An arginine on a loop of YbgC, a bacterial acyl-CoA thioesterase, meets aspartates and a tyrosine from the light chain of the antibody Fv examined here. Nearby, the heavy chain faces a second arginine and a stretch of strand surface. All structures and binding effects described below are computed predictions, not measurements.

Target: MPKSDFQFLHRLRVRWSEADMQGIVFNGHYLTYADVALTEYWRAIGYPYPSSIERLGVDWLVVKATLEYHAPARYDDELEIGVRVGRVGNSSIRFLLEMYRGETHLIDGEIIYVTVDPSTHAPVRVPQALRQAFGLPEGPTLPPPT

Starting Fv: VH: EVQLVESGGGLIQPGGSLRLSCAASGLTGDPSGDSWVRQAPGKGLEWVSVIEDYGATGYADSVKGRFTISRDNSKNTLYLQMNSLRAEDTAVYYCARQGRFDRSWGQGTLVTVSS VL: DIQMTQSPSSLSASVGDRVTITCQASQDINYDVNWYQQKPGKAPKLLIYDANILHTGVPSRFSGSGSGTDFTFTISSLQPEDIATYYCQQYRKLPFTFGQGTRLEIK

In silico complex, binder last:
Amino acid sequence: MPKSDFQFLHRLRVRWSEADMQGIVFNGHYLTYADVALTEYWRAIGYPYPSSIERLGVDWLVVKATLEYHAPARYDDELEIGVRVGRVGNSSIRFLLEMYRGETHLIDGEIIYVTVDPSTHAPVRVPQALRQAFGLPEGPTLPPPT
Amino acid sequence: EVQLVESGGGLIQPGGSLRLSCAASGLTGDPSGDSWVRQAPGKGLEWVSVIEDYGATGYADSVKGRFTISRDNSKNTLYLQMNSLRAEDTAVYYCARQGRFDRSWGQGTLVTVSS
Amino acid sequence: DIQMTQSPSSLSASVGDRVTITCQASQDINYDVNWYQQKPGKAPKLLIYDANILHTGVPSRFSGSGSGTDFTFTISSLQPEDIATYYCQQYRKLPFTFGQGTRLEIK
Repeated sequence: MPKSDFQFLHRLRVRWSEADMQGIVFNGHYLTYADVALTEYWRAIGYPYPSSIERLGVDWLVVKATLEYHAPARYDDELEIGVRVGRVGNSSIRFLLEMYRGETHLIDGEIIYVTVDPSTHAPVRVPQALRQAFGLPEGPTLPPPT
Repeated sequence: EVQLVESGGGLIQPGGSLRLSCAASGLTGDPSGDSWVRQAPGKGLEWVSVIEDYGATGYADSVKGRFTISRDNSKNTLYLQMNSLRAEDTAVYYCARQGRFDRSWGQGTLVTVSS
Repeated sequence: DIQMTQSPSSLSASVGDRVTITCQASQDINYDVNWYQQKPGKAPKLLIYDANILHTGVPSRFSGSGSGTDFTFTISSLQPEDIATYYCQQYRKLPFTFGQGTRLEIK
């Protein structure tokens, strides 16, 4: 999908320690970049981690991460990481990510979270407050805040 | 609109096995999960099993270890493998889809476990 | 497991009456309740989801309310075709339990 279709882009610069012996970002660091971008996405929609656990009554854990590498990033590249919600299941949230250097598409990512009971980690339904924050066209009418 | 059609029910002896199928047709969205629900004659509804969109499964305690839910997305078909059947498994079995826009039930298939 | 306690177990009312059925969850389930109608010999039909959202094509005389542990299903003016058994179901946590049902009859 075109970079311009992302409503949320996070920018970060590749640091010296992230480049490997081949002169490119070691493949594992892209998961860290995805996590950073997702952390800022959650903040941008009004649910920063971990303070939002109590407010929502749920925690969320990664259950699957998939990256596809099309081209490498290098030291001092400025990356733009697009984040969007691809699907929300009963207890799952599928995030889609694309990482760019300028207009060059470097990485595709898919990160699946499951919303869980904070004490037991058993899956629970994604709260309607989150579904509304993602901009989905469904959800109950919530009562006004007290 | 989604249509769900169950098949594979019938009469079976205790200890036997059956495999139920649920074929989905029509305009289907991305489902949040597919379920089996059963109703014993003259009784209420009992949730049996679910398969989530990311592949995780859940089972009622009464069927754990004996029943296996699965899905073939290429055929839009949900399955329930029922092993070690007992008389108390006698019920009409419904498949149900909990999608964004398609919260549909099939018409049910009767499973009778006769001792 | 989350138990759903539905009240009453059976109910008789006249055409035009306001009918109220309740479900109580054994723990907080936010808004994660479905309400179903089941007529004899038929599959259940979803009426209300997420506690208070009317499913597509369902008449506006049906409604739902509540959050947390206490949920209410209402028929504002009972019609002859509303003879059925009504069920609540939670889908907050596995297993996705049902209430025991309410048999509704018309006098």

Binder residues carry H: for the heavy chain or L: for the light, and target residues have no prefix. Numbering is sequential along each chain. At the start, the loop arginine, R125, forms salt bridges with L:D32 and L:D50 and lies against L:Y91, while the second, R87, pairs with H:D53.

The first candidate, L:R92Y in CDR-L3, is predicted to be severely damaging. The original arginine rests against V124 and makes a backbone-to-backbone hydrogen bond with R125. With tyrosine, the complex cannot be placed reliably. Tyrosine has the same backbone groups, so the contacts alone do not explain the loss.

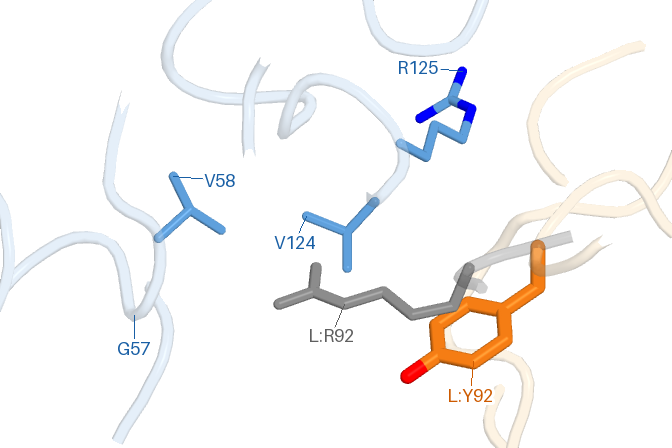
L:R92Y near G57, V58, V124 and R125, with the old side chain gray, the new one orange and target residues blue. In every panel, a dashed line is a polar contact in that particular model; only those that persist from model to model count as bonds in the text.

H:D53E in CDR-H2 is computed to be unfavorable. Besides pairing with R87, the aspartate hydrogen-bonds to S92. Glutamate keeps the charge but yields no dependable binding mode, which suggests that the acid's reach matters here.

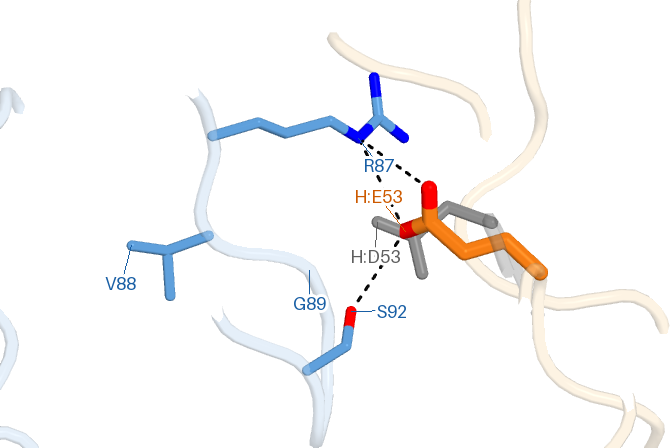
H:D53E with target residues R87, V88, G89 and S92.

L:L94Q in CDR-L3 is predicted to be strongly advantageous. Neither leucine nor glutamine touches the target steadily, but in the other chain H:P31 gains a backbone hydrogen bond to R87. The benefit is presumably indirect, perhaps through how the loops settle. This candidate becomes the best design so far.

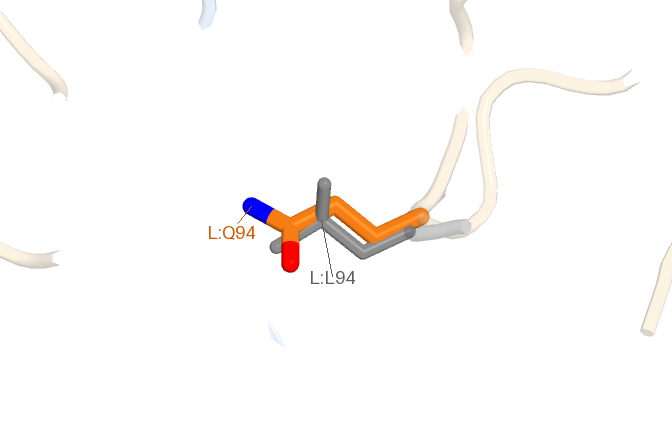
L:L94Q, with no target residue close enough to be drawn.

The pair H:D53W + L:Y91R is computed to be highly unfavorable. Before the swaps, H:D53 hydrogen-bonds to S92 and L:Y91 lies against R125; afterwards the docking is uncertain. Tryptophan may crowd a small polar site, and the new arginine may repel R125, but their effects cannot be separated.

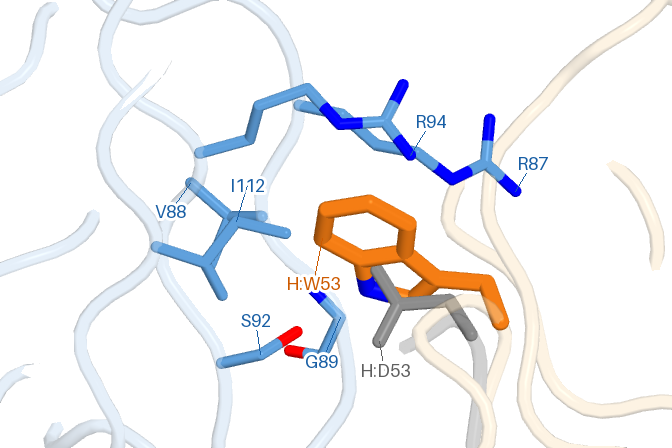
H:D53W laid onto the earlier design's pose, with R87, V88, G89, S92, R94 and I112.

For H:Y54G + L:F96S, the prediction is severe damage. H:Y54 in CDR-H2 covers V63, S92 and V114, whereas L:F96 only grazes N90. No trustworthy complex emerges without the two rings. Stripping the tyrosine from a largely nonpolar patch is a plausible cause, though the phenylalanine could also support the Fv itself.

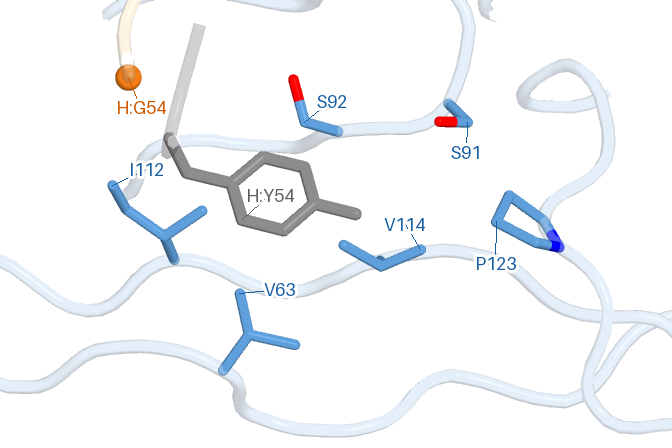
H:Y54G with V63, S91, S92, I112, V114 and P123.

H:D53L + H:Y54I is also predicted to be very damaging. Leucine cannot make the aspartate's hydrogen bond to S92, and isoleucine lacks the broad ring that spans V63, S92 and V114. The binding mode is again unresolved, so hydrophobicity alone seems insufficient for this part of CDR-H2.

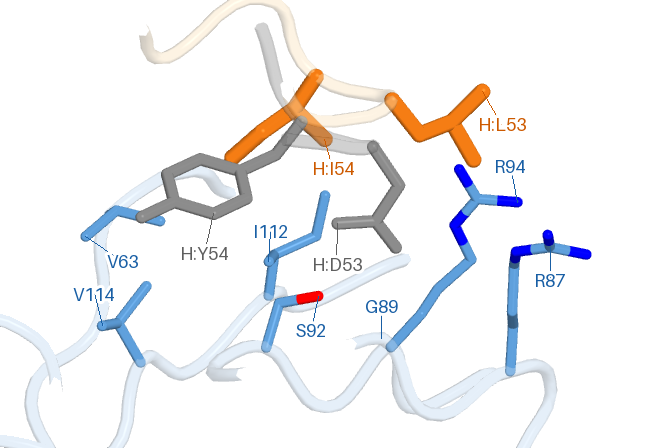
H:D53L + H:Y54I laid onto the earlier design's pose, with V63, R87, G89, S92, R94, I112 and V114.

H:S32L in CDR-H1 is predicted to be tolerated, with essentially no net change. Serine only brushes R87, while leucine makes a backbone hydrogen bond to it in a shifted pose. H:D34 gains a salt bridge with R87, and H:T28 a hydrogen bond to E138, but the H:P31 bond to R87 and the L:D32 bridge to R125 disappear. Gains and losses appear to cancel, and the swap is not kept.

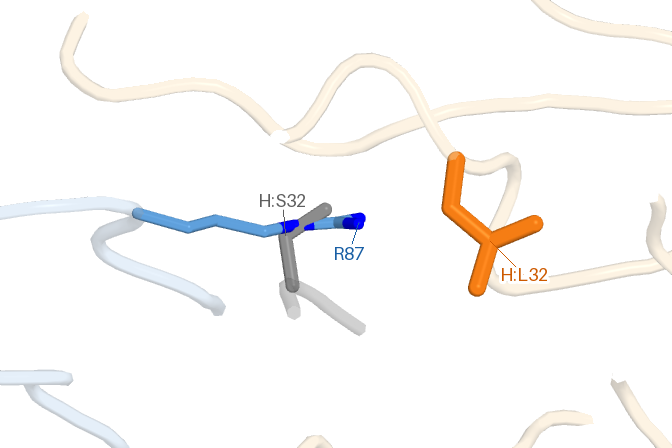
H:S32L beside R87, with the old binder laid onto the new pose.

The light-chain candidate L:Y31D + L:Y91F is computed to be unfavorable. L:Y31 in CDR-L1 gives up its packing against L142, and the aspartate merely skims Q128. Phenylalanine still lies against R125 and adds a backbone hydrogen bond to N90, but the pose moves and H:P31 loses its bond to R87. Removing a ring from a nonpolar partner may account for part of the cost.

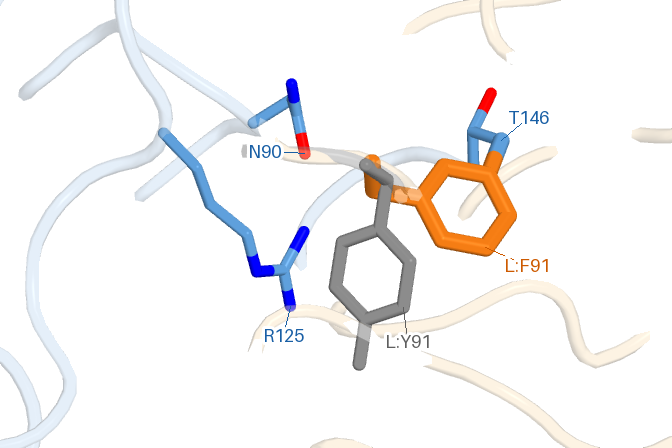
L:Y91F with N90, R125 and T146.

H:S32V + H:R103M is predicted to be damaging. As the Fv shifts, valine settles against G89 in place of serine's faint contact with R87. Methionine in CDR-H3 removes a positive charge near R125 and makes no lasting contact. Both changes look harmless or helpful, so the contacts leave this result unexplained.

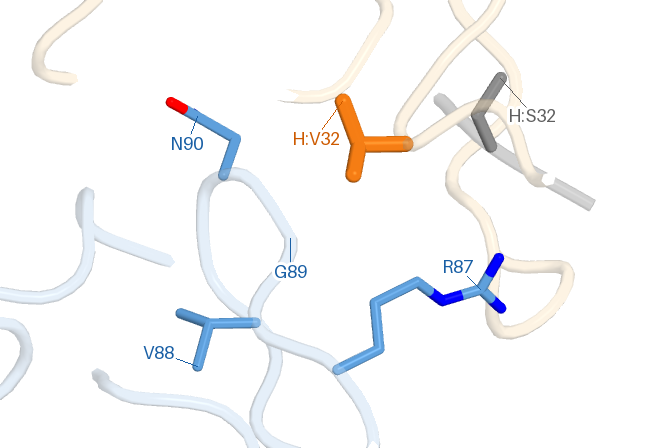
H:S32V with R87, V88, G89 and N90.

H:Q98D + L:N30E is computed to be favorable. The CDR-H3 position has no steady target contact before or after, and the CDR-L1 glutamate touches P127 and Q128 as lightly as asparagine did. Elsewhere, L:I53 gains packing against P140. Extra negative charge may suit a site bearing R87 and R125, although neither acid forms a salt bridge. Both swaps join the best design so far.

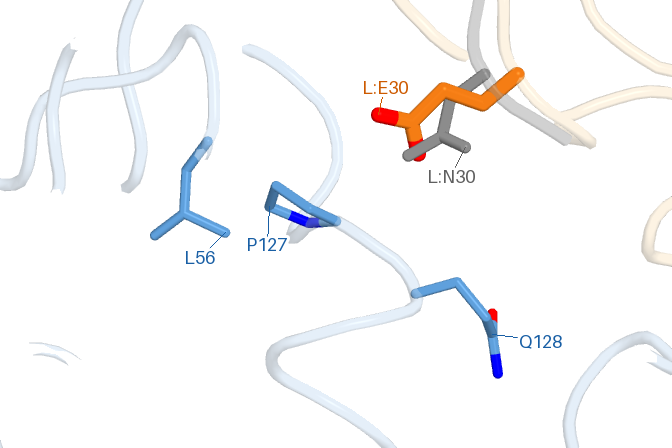
L:N30E with L56, P127 and Q128.

With H:Y54L + L:K93Q, the computed effect is strongly unfavorable. The tyrosine by now contacts I112 as well as V63, S92 and V114, and the lysine pairs with D117 while lying along V124. Leucine offers less surface, glutamine offers no charge, and the variant has no credible docked arrangement. Either loss could be responsible.

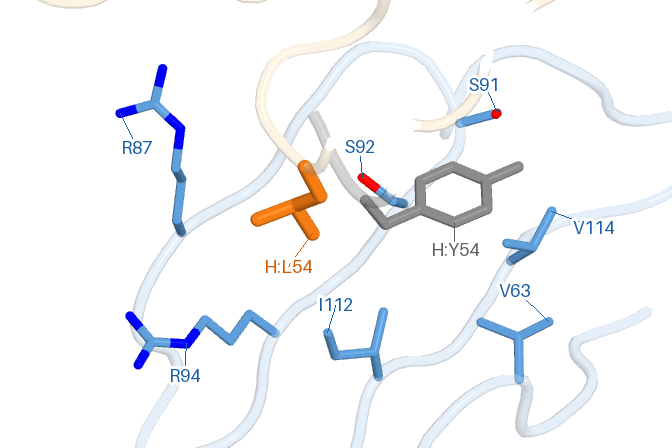
H:Y54L with V63, R87, S91, S92, R94, I112 and V114.

H:A56I + L:D32S is predicted to be advantageous. Alanine in CDR-H2 makes no steady contact, but isoleucine reaches V114 and P123, a good chemical match for a branched hydrocarbon. Serine gives up the salt bridge to R125 and keeps only a glancing contact. H:E52 gains a hydrogen bond to N90 and L:E30 closes against Q128, while H:D53 releases S92 and H:Y54 leaves V63 and V114. The new contacts probably outweigh the losses, though neither swap can be credited alone. Both are carried forward.

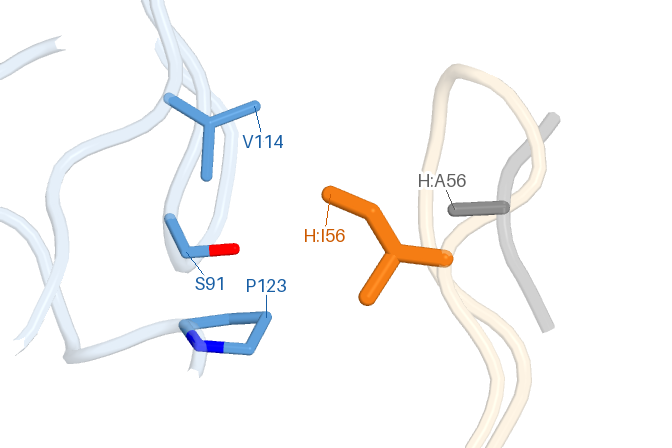
H:A56I with S91, V114 and P123.

H:R100E + L:R92Y is computed to be unfavorable. The CDR-H3 arginine is only marginally in touch with E138, and glutamate, which could repel that residue, holds no contact. In this background, tyrosine preserves both the V124 packing and the backbone bond to R125, so it can fit the position. L:Q94 gains contact with P123, but H:D30 and H:P31 lose backbone hydrogen bonds to R87, which may explain the decline.

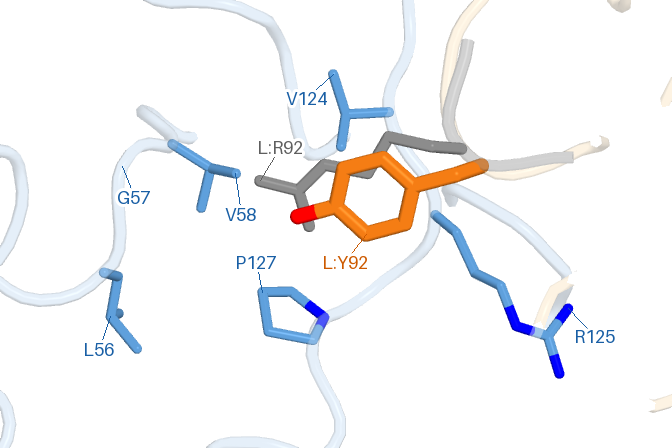
L:R92Y with L56, G57, V58, V124, R125 and P127.

The CDR-L3 pair L:R92K + L:F96N is predicted to be damaging. Lysine retains the backbone bond to R125 but not the packing against V124, and asparagine loses phenylalanine's light touch on N90. The pose shifts, breaking the L:D50 salt bridge to R125 and separating L:E30 from Q128. Keeping a positive charge at L:92 is evidently not enough in this pairing.

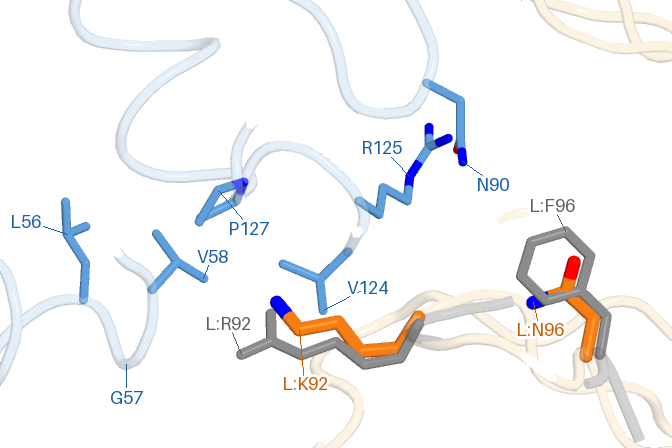
L:R92K + L:F96N with L56, G57, V58, N90, V124, R125 and P127.

The best design overall carries H:A56I + H:Q98D + L:N30E + L:D32S + L:L94Q. It is predicted to bind far better than the starting Fv, with a confidently modelled interface.

Final Fv: VH: EVQLVESGGGLIQPGGSLRLSCAASGLTGDPSGDSWVRQAPGKGLEWVSVIEDYGITGYADSVKGRFTISRDNSKNTLYLQMNSLRAEDTAVYYCARDGRFDRSWGQGTLVTVSS VL: DIQMTQSPSSLSASVGDRVTITCQASQDIEYSVNWYQQKPGKAPKLLIYDANILHTGVPSRFSGSGSGTDFTFTISSLQPEDIATYYCQQYRKQPFTFGQGTRLEIK

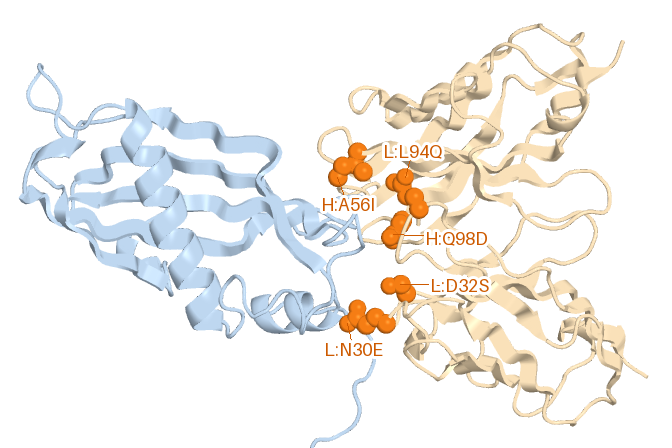
The final complex, with the target pale blue, the binder pale orange and side chains that differ from the start as orange spheres.

Against this target, the predictions favor acids facing both arginines: H:D30 and H:D53 at R87, and L:D50 at R125, where L:Y91 adds an aromatic ring. They favor arginine at L:92, lying against V124 with its backbone bonded to R125, and lysine at L:93 to pair with D117. H:E52 supplies hydrogen bonds to N90 and S91, and L:E30 one to the Q128 backbone. The nonpolar surfaces are served by tyrosine at H:54 against S92 and I112, isoleucine at H:56 against V114 and P123, and L:Y31 and L:I53 around P140. Glutamine is strongly preferred to leucine at L:94, despite making no steady contact.

The predictions argue against lengthening H:D53 or making it hydrophobic, shrinking H:Y54, and replacing L:R92 or L:Y91, although much of that evidence comes from paired swaps. They do not require every salt bridge: the one from L:D32 is lost in a candidate that improves while gaining nonpolar packing.